Interviewer: The target is the biotin/lipoyl-binding protein from Bacteria, and both chains are numbered sequentially from their first residue.

Target sequence: MPGFIRKVLVVNGQTVKKGDRLAVLEAMKMEHALTAPFDGIVKQVFFKEGDRVGQDEIIVKLEAEAKKTT

Starting nanobody: EVQLVESGGGLVQAGDSLRLSCTASGRISSGADMAWFRQAPGKEREFVSVINLLSRSTDYADSVRGRFSISADSAKNTVYLQMNSLKPEDTAVYYCAVREFVLGLNTGAPKLFEHWGQGTQVTVSS

Modelled complex:
Amino acid sequence: MPGFIRKVLVVNGQTVKKGDRLAVLEAMKMEHALTAPFDGIVKQVFFKEGDRVGQDEIIVKLEAEAKKTT
Amino acid sequence: EVQLVESGGGLVQAGDSLRLSCTASGRISSGADMAWFRQAPGKEREFVSVINLLSRSTDYADSVRGRFSISADSAKNTVYLQMNSLKPEDTAVYYCAVREFVLGLNTGAPKLFEHWGQGTQVTVSS
Repeated sequence: MPGFIRKVLVVNGQTVKKGDRLAVLEAMKMEHALTAPFDGIVKQVFFKEGDRVGQDEIIVKLEAEAKKTT
Repeated sequence: EVQLVESGGGLVQAGDSLRLSCTASGRISSGADMAWFRQAPGKEREFVSVINLLSRSTDYADSVRGRFSISADSAKNTVYLQMNSLKPEDTAVYYCAVREFVLGLNTGAPKLFEHWGQGTQVTVSS
């Protein structure tokens, strides 16, 4: 069974830090927090709260922040 | 334009080791995922291993876990797949693939990767 988007915590273009929660989804009554594995910029969020998502679907695309630049 | 070049394939005997290399040219994100897939004749491409070039987080298919090891030289945009204890069932064309980092459930599907190499043949005889 696919999951459902419970929360979307970021928008396109948002700067995030390693560990920031980007979205929360639910599968089989368990919540899964999707967190940033590195500092970066959210390139695109593909779903909104309440959407169903399947396996093999991208929820958030993240670009790594350039080293030592602002 | 991204180009991926695999090398290191060959014919070996069961139990041998082999190391594959894949070098990306062109512009890729420092946070990109680079992965290995393989395809045996008459079968679908299957995930083998992935590494994130920035975080260095790795993952492996269950069929190769403990035998294969992925590593990267980010300065050279190169990943390696060390294949130990090879078995005849490891015989396949091995493909390198790259994508920008994405979050989702079960993101090892081939359709989620943006650029692919031409493949390198690995043949393991009994």

Every structure and every verdict on binding here is the output of a structure prediction model, not a laboratory measurement. The first mutant carries G31L, in CDR1. How does it do?

Designer: It is less likely to bind, by the model, so the start remains the best design so far. The swap puts a bulky greasy side chain where there was none. Neither version settles into a trustworthy pose, so the contacts cannot say why.

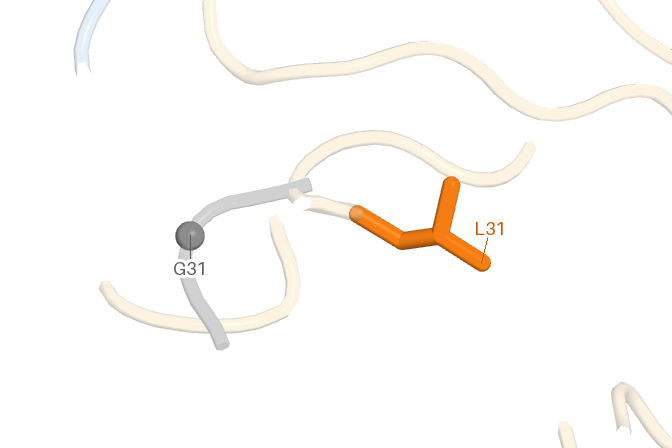
G31L in CDR1, with the old side chain gray, the new one orange and the target's residues blue, though none is close enough to be drawn. In every panel, a dashed line is a polar contact in that particular model; a bond that most other predictions lack is treated as absent in the text.

Interviewer: Next is V102T, in CDR3, made on that same start.

Designer: This mutant also comes out behind in the prediction, and the start is kept. Threonine is about valine's size but more polar. With no reliable placement before or after, blaming the polarity would be a guess.

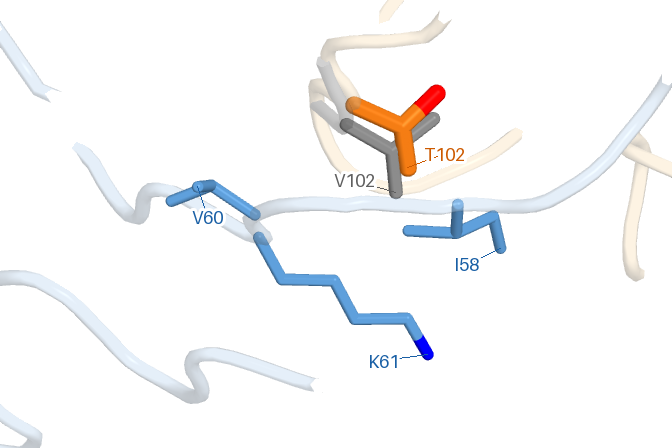
V102T in CDR3, with target residues Ile58, Val60 and Lys61.

Interviewer: What about A109P, further along CDR3?

Designer: The model sees practically no difference, and the swap is not carried forward. Proline is stiffer than alanine, but the pose is still unsettled, so nothing shows whether that matters.

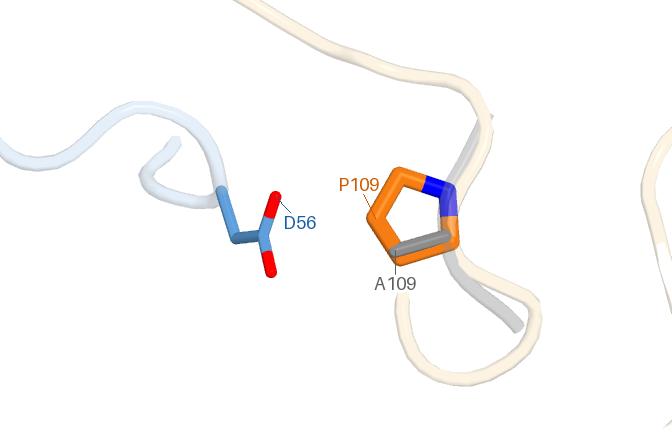
A109P in CDR3, with target residue Asp56.

Interviewer: Now a pair: L54R in CDR2 with G104E in CDR3.

Designer: The pair is less likely to bind, by the model, and is dropped. It trades a greasy side chain for a positive one and gives a bare glycine position a negative one. The two were not tried apart, and without a dependable pose neither can be singled out.

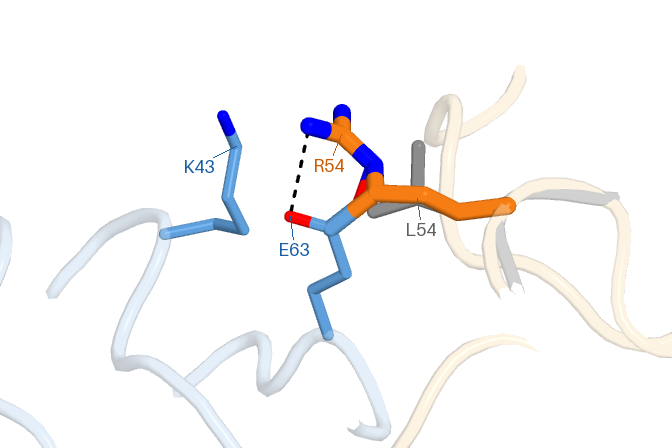
L54R in CDR2, with target residues Lys43 and Glu63.

Interviewer: And N52I in CDR2, together with A109P?

Designer: That mutant falls behind in the prediction, leaving the start in place. A109P alone made no real difference, so suspicion leans towards N52I, which replaces a polar side chain with a greasy one. No clear interface exists to confirm it.

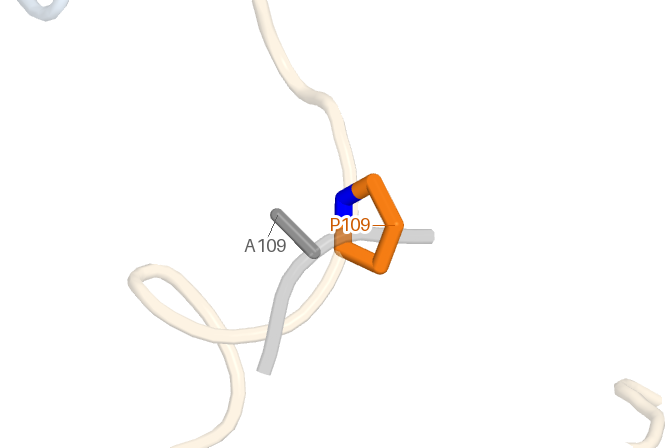
A109P in CDR3, with the old binder laid onto the new pose and no target residue close enough to be drawn.

Interviewer: Then S29R in CDR1 with L105T in CDR3.

Designer: About level with the start, by the model, so neither swap is kept. One adds positive charge, the other gives up greasy surface. Their effects could be absent or could cancel; the uncertain pose cannot tell us which.

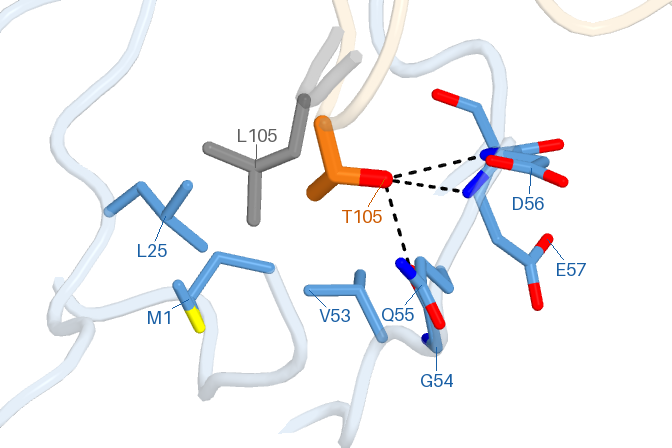
L105T in CDR3, with target residues Met1, Leu25, Val53, Gly54, Gln55, Asp56 and Glu57.

Interviewer: Position 29 again, this time S29D alone.

Designer: This one is far more likely to bind, by the model, and becomes the best design so far. The binder now has a confident pose, in which Asp29 sits against the target's Glu63 and Ala64, and its side chain hydrogen-bonds to the backbone of Ala64. Two negative charges lie close together there, which should count against it, so the hydrogen bond probably more than makes up for that.

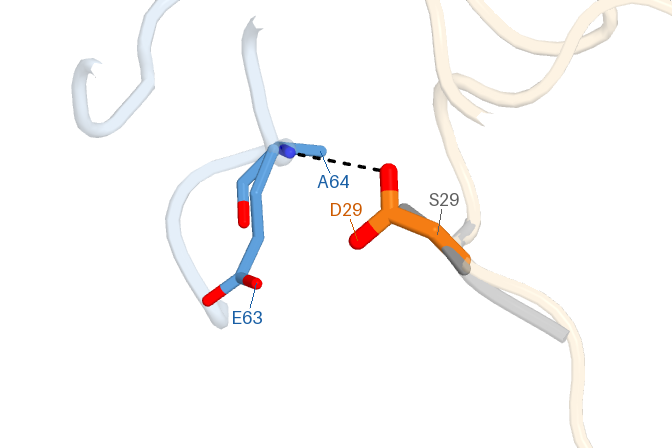
S29D in CDR1, with target residues Glu63 and Ala64.

Interviewer: With Asp29 in place, what does V102K do?

Designer: It comes out far behind in the prediction, and Val102 stays. Valine rests against the target's Ile58 and Lys61; with lysine, the confident pose is gone. The likely reason is charge: a second lysine beside Lys61 should be repelled.

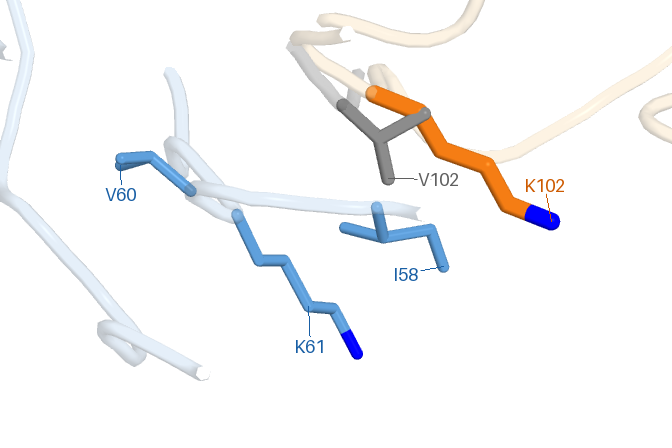
V102K in CDR3, with target residues Ile58, Val60 and Lys61.

Interviewer: The next mutant pairs G104D with K111I, both in CDR3.

Designer: It is far less likely to bind, by the model, and both swaps are discarded. Before them, Lys111 lies against the target's Asp56, while Gly104 only grazes Leu34, Glu57 and Ile59. The pair removes a positive charge next to Asp56 and adds a negative one near Glu57, and either could plausibly hurt. Their shares cannot be separated.

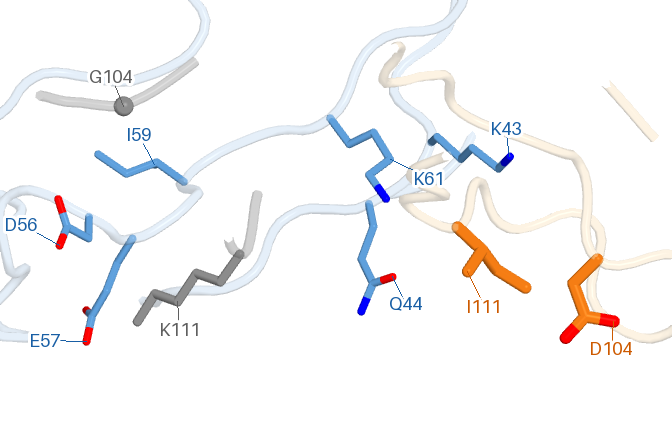
K111I and G104D in CDR3, with target residues Lys43, Gln44, Asp56, Glu57, Ile59 and Lys61.

Interviewer: T107I, also in CDR3?

Designer: The prediction hardly moves, so Thr107 stays. Neither the threonine nor the isoleucine holds a lasting contact with the target, which fits a swap of little consequence in this pose.

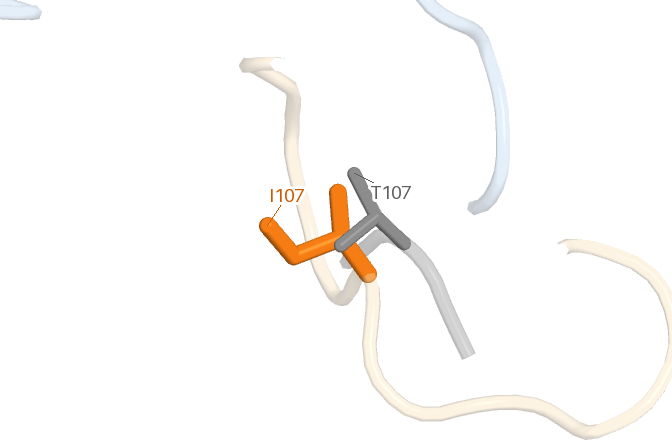
T107I in CDR3, with no target residue close enough to be drawn.

Interviewer: Now F101P and L112N together, near opposite ends of CDR3.

Designer: This mutant comes out ahead in the prediction, and both swaps are carried forward. Phe101 lies on the target's Pro37, Phe38 and Leu62; Pro101 keeps the last two and the backbone hydrogen bond with Leu62. Leu112 leans on Asp56 and Ile58, whereas Asn112 still touches Ile58 and its side chain hydrogen-bonds to the backbone of Asp56. That new bond may be part of the gain, since leucine's side chain cannot form one. Elsewhere Leu105 picks up His32, while Glu100 loses Lys43 and Leu103 loses Val60, so the credit remains shared.

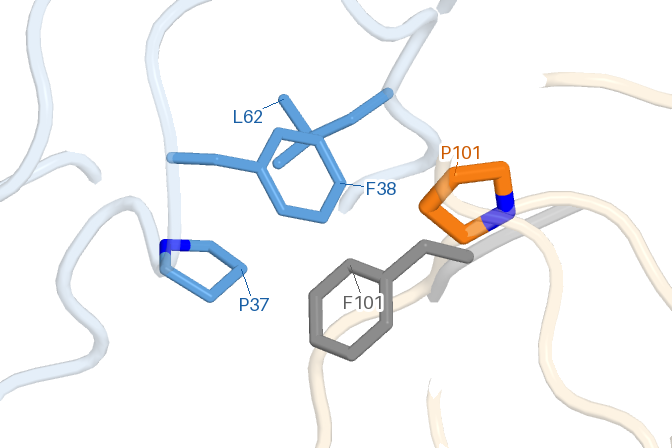
F101P in CDR3, with target residues Pro37, Phe38 and Leu62.

Interviewer: Building on that, three CDR3 swaps at once: V102S, G108Y and A109F.

Designer: The triple is more likely to bind, by the model, and becomes the best design so far. Ser102 keeps Ile58 but lets go of Lys61. Tyr108, like the glycine before it, has no steady contact, and Phe109 stays against Asp56 as alanine did. Around them, Glu100 regains Lys43, Leu103 exchanges Leu34 for Pro37, and the backbone of Asn106 hydrogen-bonds with Gln55. The gain may come from this wider resettling of the loop, but no single swap can claim it.

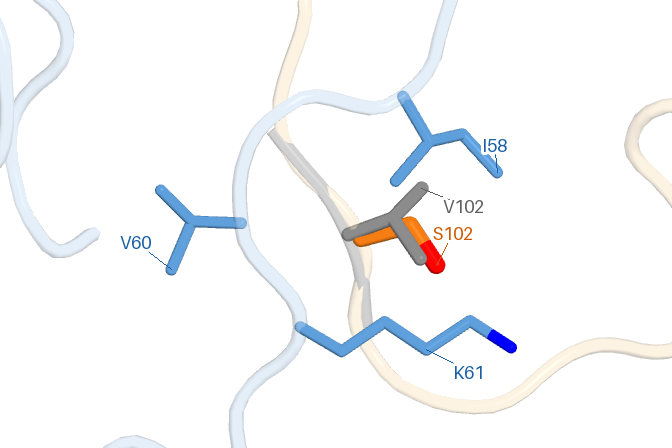
V102S in CDR3, with target residues Ile58, Val60 and Lys61.

Interviewer: Another triple: D29K in CDR1, with L103D and G104Y in CDR3.

Designer: That one lands far behind in the prediction, and none of it is kept. Asp29 gives up its place by Glu63 and Ala64. Leu103 had been packed on the target's Leu22 and Pro37, with backbone hydrogen bonds to Ile59 and Val60, and Gly104 had only light contact. A charged aspartate among greasy residues is a likely culprit, but the three were never tested separately.

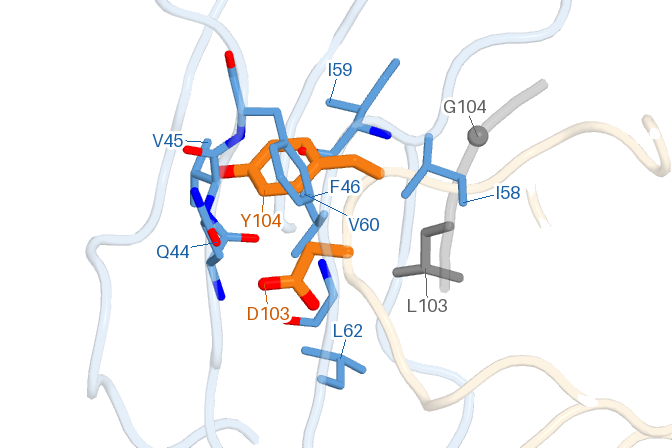
L103D and G104Y in CDR3, with target residues Gln44, Val45, Phe46, Ile58, Ile59, Val60, Lys61 and Leu62.

Interviewer: T107I returns, now on the improved loop.

Designer: Here it comes out ahead in the prediction, and Ile107 is carried forward. In this loop Thr107 already touches the target's Ile58; Ile107 reaches Asp56 and Glu57 as well, and Leu103 gains Leu34 and Val60. The larger, greasier side chain probably helps because it now has a surface to cover, which it lacked when the same swap made no difference earlier.

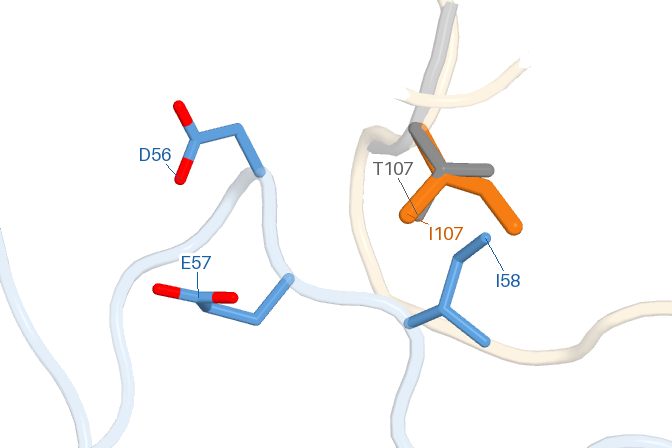
T107I in CDR3, with target residues Asp56, Glu57 and Ile58.

Interviewer: Next, R27T and G31D in CDR1 with N112G in CDR3.

Designer: The model rates this mutant far less likely to bind, so all three are rejected. Arg27 has no steady contact to lose, and Gly31 only brushes Phe38 and Ala64. Asn112 does have something at stake: its side-chain hydrogen bond to the backbone of Asp56, which glycine cannot make. That loss may matter, though G31D also brings a negative charge, and the trial does not separate them.

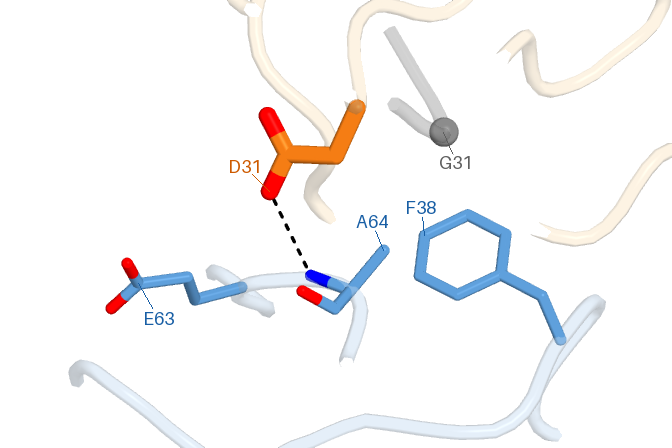
G31D in CDR1, with target residues Phe38, Glu63 and Ala64.

Interviewer: And R27K with G31D, plus L54S in CDR2?

Designer: Far behind again in the prediction, and the best design so far is unchanged. Leu54 packs on the target's Phe38, and the smaller, polar serine would be expected to cover it poorly. G31D is present here too, so the blame stays divided.

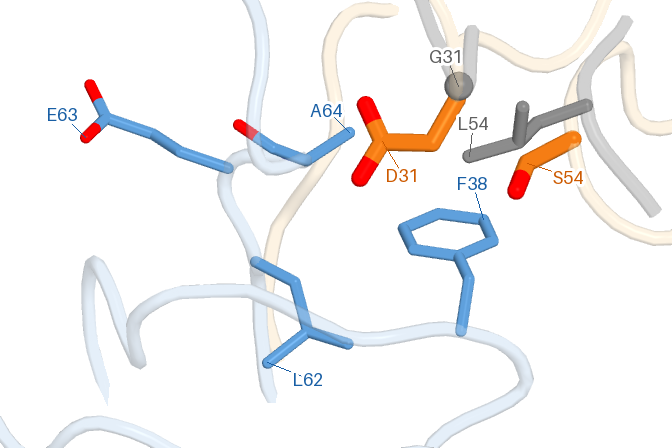
G31D in CDR1 and L54S in CDR2, with target residues Phe38, Leu62, Glu63 and Ala64.

Interviewer: So which design finishes on top?

Designer: The one completed by T107I. Relative to the start it carries S29D, F101P, V102S, T107I, G108Y, A109F and L112N, and it is far more likely to bind, by the model. Whether it really binds is unknown.

Final nanobody: EVQLVESGGGLVQAGDSLRLSCTASGRIDSGADMAWFRQAPGKEREFVSVINLLSRSTDYADSVRGRFSISADSAKNTVYLQMNSLKPEDTAVYYCAVREPSLGLNIYFPKNFEHWGQGTQVTVSS

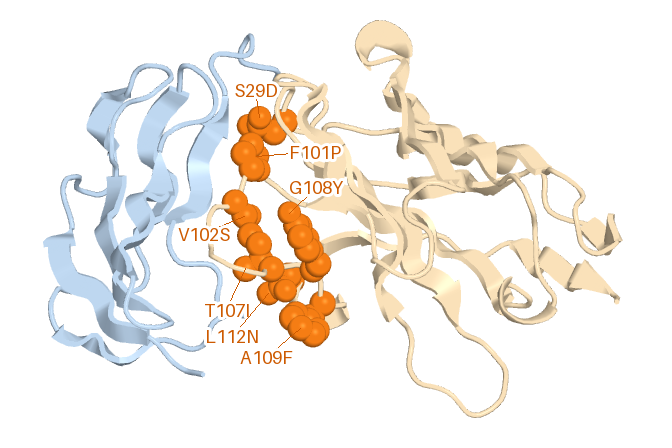
The whole final complex, with the target pale blue, the binder pale orange, and the side chains that differ from the start shown as orange spheres.

Interviewer: What does this target want from a binder?

Designer: The predictions favor a CDR3 that does most of the work, with support from CDR1 and CDR2. At its center they favor a greasy residue at 103, where leucine covers the target's Leu22, Leu34 and Val60 while its backbone bonds with Ile59 and Val60. Leu105, on Leu25 and His32, and Leu54, on Phe38, play similar parts, though neither was cleanly tested. Ile107 helps only once the loop brings it against Ile58.

Around that greasy patch, charge and hydrogen bonds matter. Asp29 is the clearest single gain, through the backbone of Ala64. Near Asp56, the predictions favor Lys111, which forms a salt bridge, and Asn112, which bonds to the backbone. Glu100 pairs with Lys43 and Lys61, and Glu114 with Lys61, but no swap tested either glutamate.

As for what to avoid, the firmest warning is lysine at 102, beside Lys61; a small, uncharged residue suits that spot better. Leucine at 31 also fared worse alone, without a pose to explain it. More tentatively, because other swaps came along, the predictions disfavor aspartate at 31 or 103, losing the lysine at 111, and replacing Gly104 with aspartate, glutamate or tyrosine.